# Designing an antibody Fv against ribosomal protein eS6

The target is small ribosomal subunit protein eS6 from unclassified Halobacteriales: MAEFQIVVGDPSDGTTYQLEIDGQDANRFIGRSLGEEVDGDAIGLSGATLELTGGSDTAGRPMRADVHSPDTESILVTGGTGYQPARDGERSRVTVRGAEISDETRQINVKVASDDVDVAAVLGDGDDGSDDE

The starting antibody Fv is: VH: EVQLQESGPSLVKPSQTLSLTCSVTGDSINRHEWSWIRKFPGNKLEYMGYILFRGRISYHPSLKSRISITRDTSKNQYYLQLNSVTTEDTATYYCARQSDNYWGQGTSVTVSS VL: DIVLTQSPATLSVTPGDSVSLSCRASQSVDFFLHWYQQKSHESPRLLIKYFRKLASGIPSRFSGSGSGTDFTLSINSVETEDFGMYFCQQSDDDSDTFGGGTKLEIK

Predicted complex (target, then binder):
């Protein structure tokens, strides 16, 4: 079954949080695509929504929002992340991960899309406040 | 290699508490989802409950009033406690990390006077 | 509770036949439907995850299809090691309900 690292960005103060989820918590994300929203209940943020902004697979391949697939695909690109053309307009085939979350996904980046939730109260001190730095 | 092994009594009297232990070797139980599943006579499976890597627990609703799943990470063991058993609880009990196909061999428990 | 109904209860076939096993959910489980095999004297084994994805080490003669409430496990050219019990399971809610099972037996 799926196991994910969730990277949560809070745009209200620029803070980032990291979570490890699997099992039923992870199931809430499978089948969603980059650009879609997931209910914040999936990570304990009741009343918030989370926007899927990016991610990578277990091999470290970045996900591309414009590839509508849960699988890897070979596509022709002229530029963008991970490709620097030798000449203007030169294309290359690269293998990318599609935009849909699957059990082959490893990292999911989200941002909090609602501004009515106290994210720090839920995620900030939570389960390891013993690390006082 | 990850290995799971169930241990506990093979016979329990009605109204008593069934207590089982799952001993895990080859990986730490403070990661992944770990579950208890039972098979009744007649080959019916029931998912009883699970414990997640952060210690979150969920139980099947039909068992919620009498089931407890706990763990001891220092012993790398997790436990099933089922209170107030009846003959309907006679089954083979499995511990599992089923998403990766790691199962115990199962332990047969009979509830009888 | 989500109820999973498997049919038929028993399926008798000759090795080499192709078969389909049905699982119907009482409400949508989206794609959170999984298939397990249990042979005599063995623990259950995950075959198909997320209704269509082959679990690691599972032969390609197994496949899954369906959506929402109606799911199918297919075995192309049944082999002698395939006889046993087959269960569907849902993980859409925390009850993680199993179906009642289909027995695949030699004709």
């Amino acid at each position: 079954m799926a196991e994910f690292q969730i990277v949560v960005g809070d745009p209200s103060d620029g803070t980032t949080y990291q979570l490890e989820i699997d099992g039923q918590d992870a199931n809430r994300f499978i089948g969603r695509s980059l650009g879609e929203e997931v209910d914040g209940d999936a990570i304990g943020l009741s009343g918030a929504t989370l926007e899927l902004t990016g991610g990578s697979d277990t091999a470290g391949r970045p996900m591309r929002a414009d590839v509508h697939s849960p699988d890897t695909e070979s596509i022709l690109v002229t530029g963008g992340t991970g490709y620097q053309p030798a000449r203007d307009g030169e294309r290359s085939r690269v293998t990318v991960r599609g935009a849909e979350i699957s059990d082959e996904t490893r990292q999911i980046n989200v941002k909090v899309a609602s501004d009515d939730v106290d994210v720090a109260a839920v995620l900030g001190d939570g389960d390891d406040g013993s690390d006082d730095e | 290699e990850v290995q799971l092994q169930e241990s506990g009594p093979s016979l329990v009297k009605p109204s008593q508490t069934l207590s089982l232990t799952c001993s895990v070797t080859g990986d730490s139980i403070n990661r992944h989802e770990w579950s208890w599943i039972r098979k009744f006579p007649g080959n019916k499976l029931e998912y009883m409950g699970y414990i997640l890597f952060r210690g979150r627990i969920s139980y099947h609703p039909s068992l919620k009033s009498r089931i407890s799943i706990t763990r001891d990470t220092s012993k790398n063991q997790y436990y099933l406690q089922l209170n107030s058993v009846t003959t309907e609880d006679t089954a083979t009990y499995y511990c599992a990390r089923q998403s990766d196909n790691y199962w115990g061999q199962g332990t047969s428990v009979t509830v009888s006077s | 509770d989500i109820v999973l109904t498997q049919s038929p209860a028993t399926l008798s076939v000759t090795p080499g036949d192709s078969v389909s096993l049905s699982c119907r959910a009482s409400q949508s489980v989206d794609f959170f439907l999984h298939w397990y095999q249990q042979k005599s004297h063995e623990s259950p084994r995950l075959l198909i995850k997320y209704f269509r994805k082959l679990a690691s080490g599972i032969p390609s003669r197994f496949s899954g299809s369906g959506s929402g409430t109606d799911f199918t496990l297919s075995i192309n050219s049944v082999e002698t090691e395939d006889f046993g019990m087959y269960f569907c399971q849902q993980s859409d809610d925390d009850s993680d309900t199993f179906g009642g099972g289909t027995k695949l037996e030699i004709k």

Residues are numbered sequentially along each chain, not by an antibody scheme. At the start, the Fv covers the target's N-terminal M1 and A2, strand residue I21, helical residues Q24, D25 and N27, and nearby I30, G31, D103 and E104. All structures and outcomes here come from computation, not from experiment.

## CDR-H2 and the light-chain loops

What follows from heavy-chain L52->I / light-chain F32->H, when the leucine grazes target D25 and the phenylalanine rests against target N27 and I30?

The pair underperforms in silico and is dropped. No reliable pose emerges. Losing the phenyl ring beside I30 may be costly, but neither change can be blamed alone.

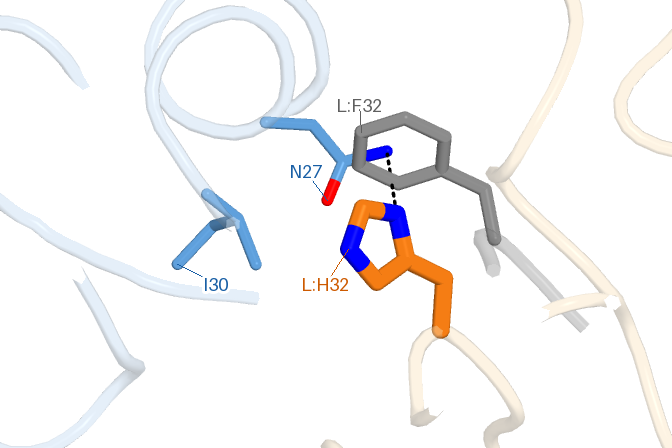
Light-chain F32->H is shown with target N27 and I30, the old side chain in gray, the new in orange and target residues in blue. The close-ups each come from a single predicted structure, whose polar contacts are dashed; only those that persist from model to model count as bonds in the text.

Heavy-chain R54 has no lasting contact with the target, so what does R54->F do?

Predicted affinity rises, and this becomes the parent sequence, the base for further changes. The ring packs against target L19, I43, G44 and L123, while heavy-chain R56 gains a hydrogen bond to the backbone of target D41. This largely nonpolar patch probably suits an aromatic ring better than a charged group.

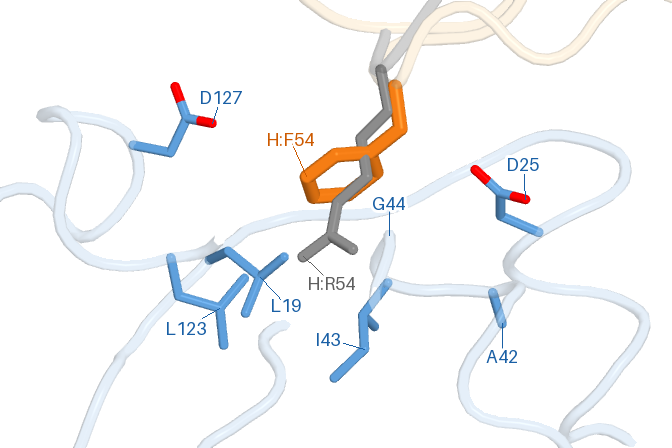
Heavy-chain R54->F is shown near target L19, I43, G44 and L123, with the old binder laid onto the new pose.

How does light-chain R52->W fare, given that the arginine only brushes target D71?

It comes out behind in the prediction and is discarded. The tryptophan finds no stable partner. Light-chain L46 gains packing on target M1, but light-chain Y50 loses its hydrogen bond to target N27, so the bulky ring may be disturbing its neighbors.

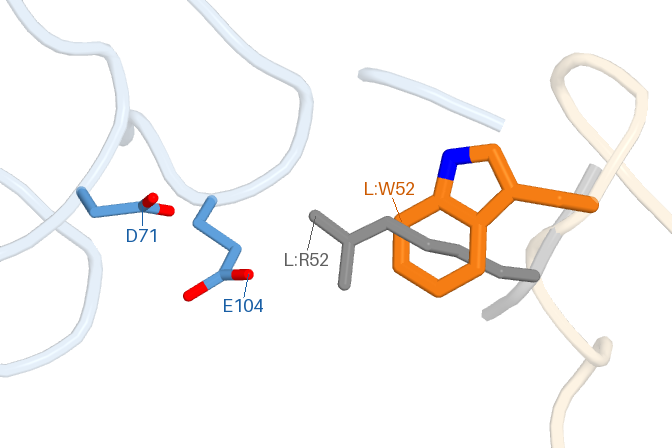
Light-chain R52->W is shown with target D71 and E104.

Heavy-chain L52 now lies against target D25. What is the effect of L52->N?

Predicted binding is improved, and the change is kept. The asparagine hydrogen-bonds to D25, and its amide is plausibly a better partner for a carboxylate than a hydrocarbon is. In the heavy chain, H32 gains a hydrogen bond to target E3, F53 meets target I21, and F54 trades target L19 and L123 for A42. The bond from light-chain Y50 to target N27 is lost here too, so that loss alone is unlikely to explain the tryptophan's result.

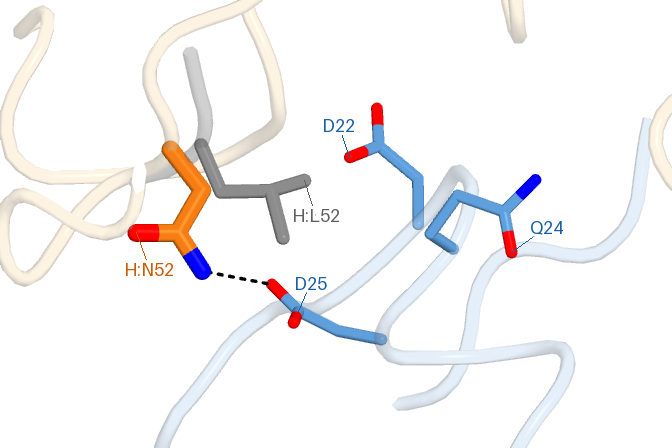
Heavy-chain L52->N is shown beside target D22, Q24 and D25.

Heavy-chain R56 forms a salt bridge with target D25 and bonds to the backbone of target D41, but sits near the like charge of target R28. What happens with R56->Y?

Predicted affinity falls sharply, so the arginine stays. The variant cannot be placed on the target with confidence. Arginine's charge and hydrogen-bond donors probably outweigh any repulsion from R28.

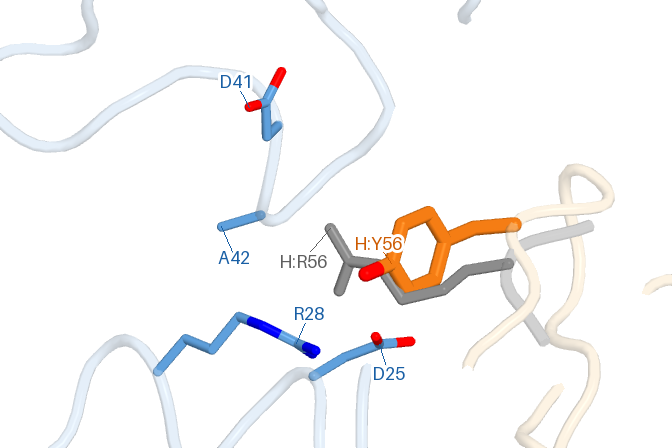
Heavy-chain R56->Y is shown with target D25, R28, D41 and A42.

What about heavy-chain F53->K, which replaces a ring packed against target I21?

It outperforms the parent sequence in silico and replaces it. The lysine hydrogen-bonds to the backbone of target E20, and a flexible cation may suit this acidic region. Other contacts shift: heavy-chain F54 regains target L19 and light-chain Y50 regains target N27, while heavy-chain H32 loses target E3 and the light-chain S91 backbone loses N27.

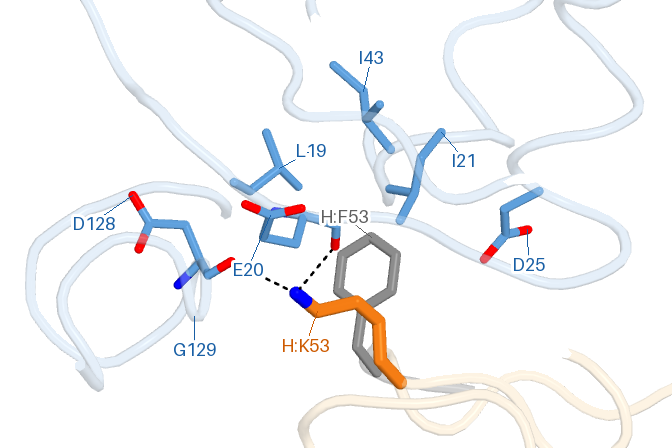
Heavy-chain F53->K is shown near target E20, I21 and D128.

## CDR-L2, CDR-L3 and CDR-H1

Light-chain K53 forms a salt bridge with target D103, and light-chain D96 hydrogen-bonds to target Q24. How does K53->T / D96->I fare?

The pair comes out ahead in the prediction, and both changes carry forward. The threonine hardly reaches D103, while the isoleucine packs against Q24. Heavy-chain E33 and light-chain D94 also gain contacts with Q24, and heavy-chain K53 forms a salt bridge with target D128. A closer fit around Q24 may be responsible, though neither change is tested alone.

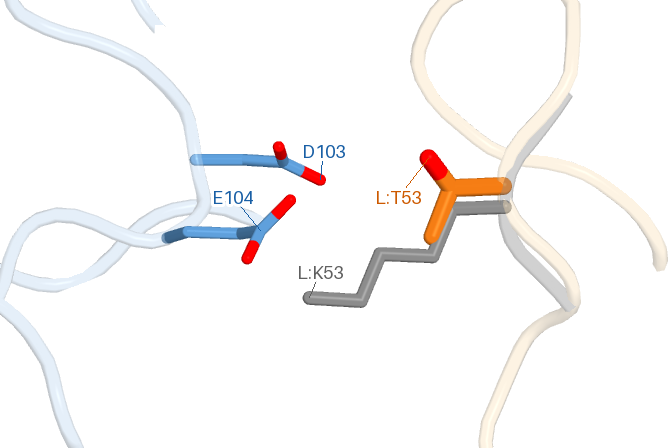
Light-chain K53->T is shown with target D103 and E104.

Light-chain S91 hydrogen-bonds to target N27 and, through its backbone, to target Q24. What does S91->T do?

Predicted binding is essentially unchanged, and serine stays. Threonine keeps both bonds, probably because it also offers a hydroxyl. Light-chain F31 gains contact with target G31, while heavy-chain K53 loses its salt bridge.

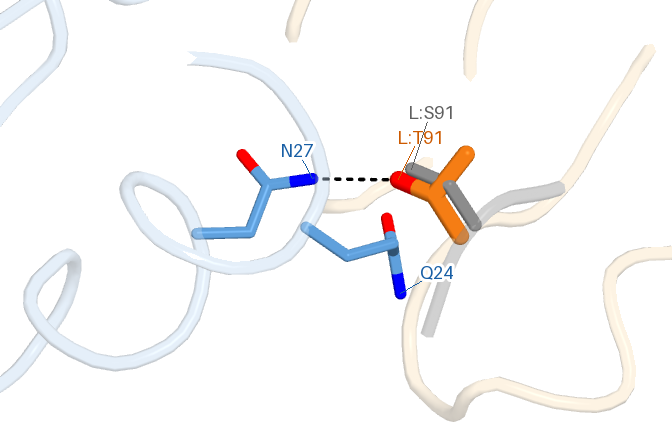
Light-chain S91->T is shown beside target Q24 and N27.

What comes of heavy-chain N30->T, where the asparagine leans on target S130?

The prediction is about level, so the parent sequence stands. Threonine makes no persistent contact, and the salt bridge to target D128 again disappears, suggesting that these contacts with the target's tail add little.

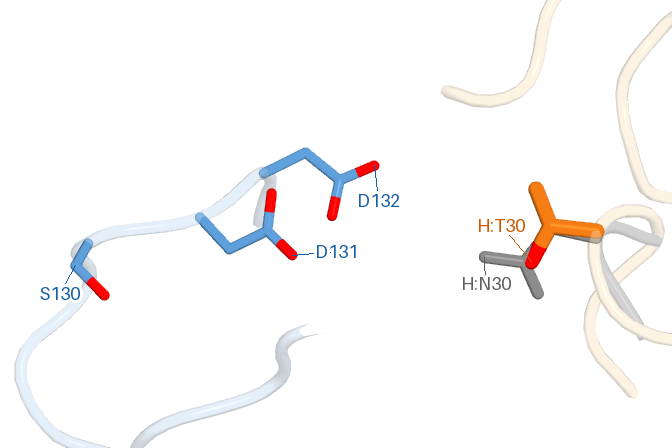
Heavy-chain N30->T is shown with target S130, D131 and D132.

The backbone of light-chain D93 hydrogen-bonds to target Q24. How does D93->T compare?

Predicted affinity holds roughly steady, and the change is not adopted. The bond persists, presumably because it does not depend on the side chain.

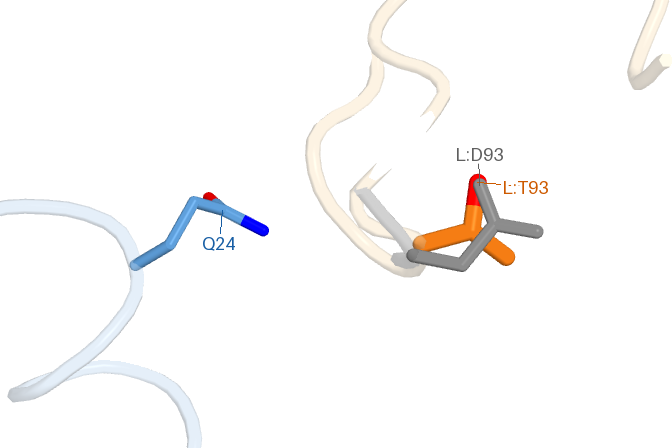
Light-chain D93->T is shown next to target Q24.

Light-chain I96 sits against target Q24, so what follows from I96->L?

The two perform about alike in silico, and isoleucine remains. Leucine also packs against Q24, suggesting that either branching pattern fits.

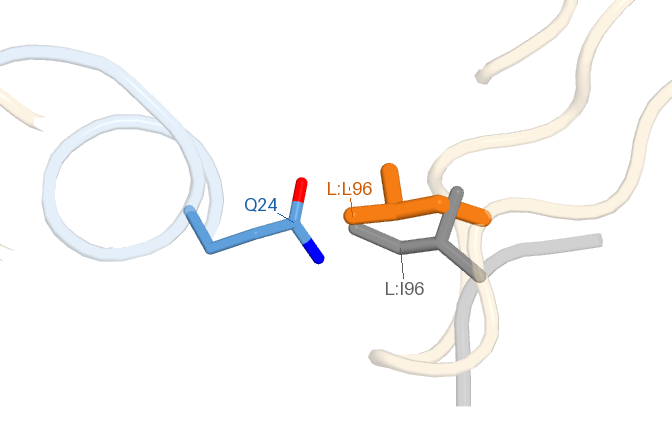
Light-chain I96->L is shown with target Q24.

What does heavy-chain S28->L do at a position without regular target contact?

Predicted binding is about the same, and serine is retained. Leucine does not engage the target either, probably because it is too far away.

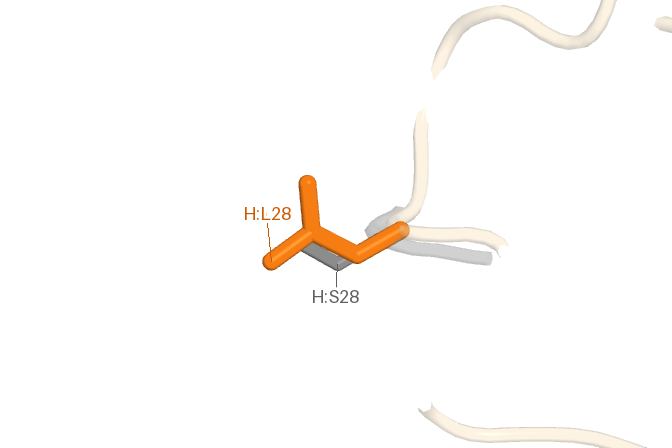
Heavy-chain S28->L is shown, with no target residue close enough to draw.

## CDR-L1 beside target I30

Light-chain F31 rests on target I30. What happens with F31->G?

The variant roughly ties in the prediction and is set aside. Glycine has no settled contact, and heavy-chain K53 loses its salt bridge. The ring's packing appears dispensable.

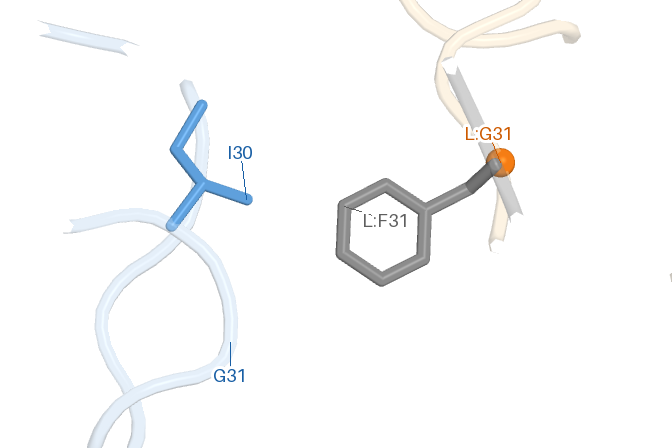
Light-chain F31->G is shown with target I30 and G31.

How does light-chain F31->Y fare, adding a hydroxyl to the ring that touches target I30?

Predicted affinity scarcely moves, so phenylalanine stays. Tyrosine keeps the packing and hydrogen-bonds to target E100 and the backbone of target G31, while heavy-chain S99 loses its bond to target D22. Together with the glycine result, this suggests a position that contributes little.

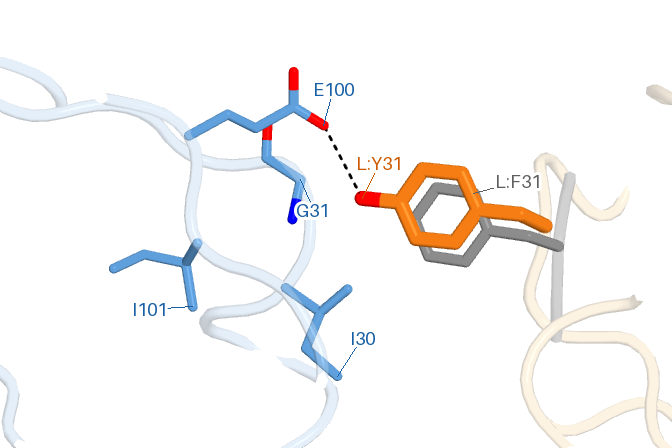
Light-chain F31->Y is shown near target I30, G31 and E100.

## The whole interface

The best design combines heavy-chain L52->N / F53->K / R54->F with light-chain K53->T / D96->I. It comes out far ahead of the start in the prediction, with a confidently modelled interface.

Its sequence is: VH: EVQLQESGPSLVKPSQTLSLTCSVTGDSINRHEWSWIRKFPGNKLEYMGYINKFGRISYHPSLKSRISITRDTSKNQYYLQLNSVTTEDTATYYCARQSDNYWGQGTSVTVSS VL: DIVLTQSPATLSVTPGDSVSLSCRASQSVDFFLHWYQQKSHESPRLLIKYFRTLASGIPSRFSGSGSGTDFTLSINSVETEDFGMYFCQQSDDDSITFGGGTKLEIK

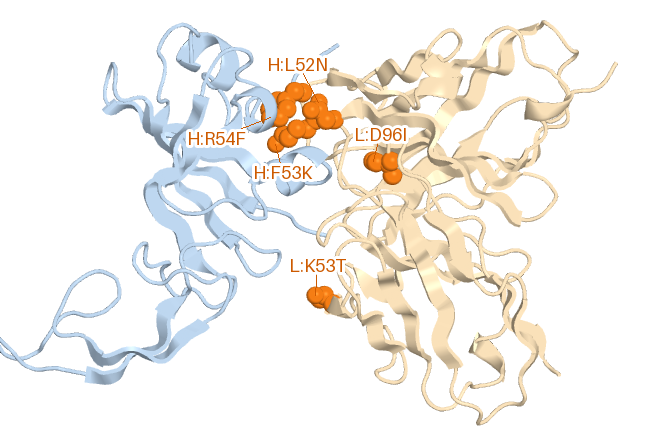
The final complex is shown with the target in pale blue, the binder in pale orange and side chains that differ from the start as orange spheres.

In the heavy chain, the predictions favor a small amide at 52 for target D25, a lysine at 53 near target E20, and an aromatic ring at 54 for target L19, I43 and G44. They also favor arginine at 56, which in the final model bonds to the backbone of target D41.

In the light chain, they favor an aliphatic residue at 96 against target Q24, although its benefit is seen only together with threonine at 53. The modelled interface also rests on light-chain F32 and Y50 around target N27 and I30, a hydroxyl at light-chain 91 for N27, and heavy-chain S99 and several light-chain residues around target M1.

Heavy-chain 28 and 30 and light-chain 31 and 93 tolerate the changes tried, without predicted gain. The predictions argue against tyrosine at heavy-chain 56, tryptophan at light-chain 52, and the pairing of heavy-chain I52 with light-chain H32.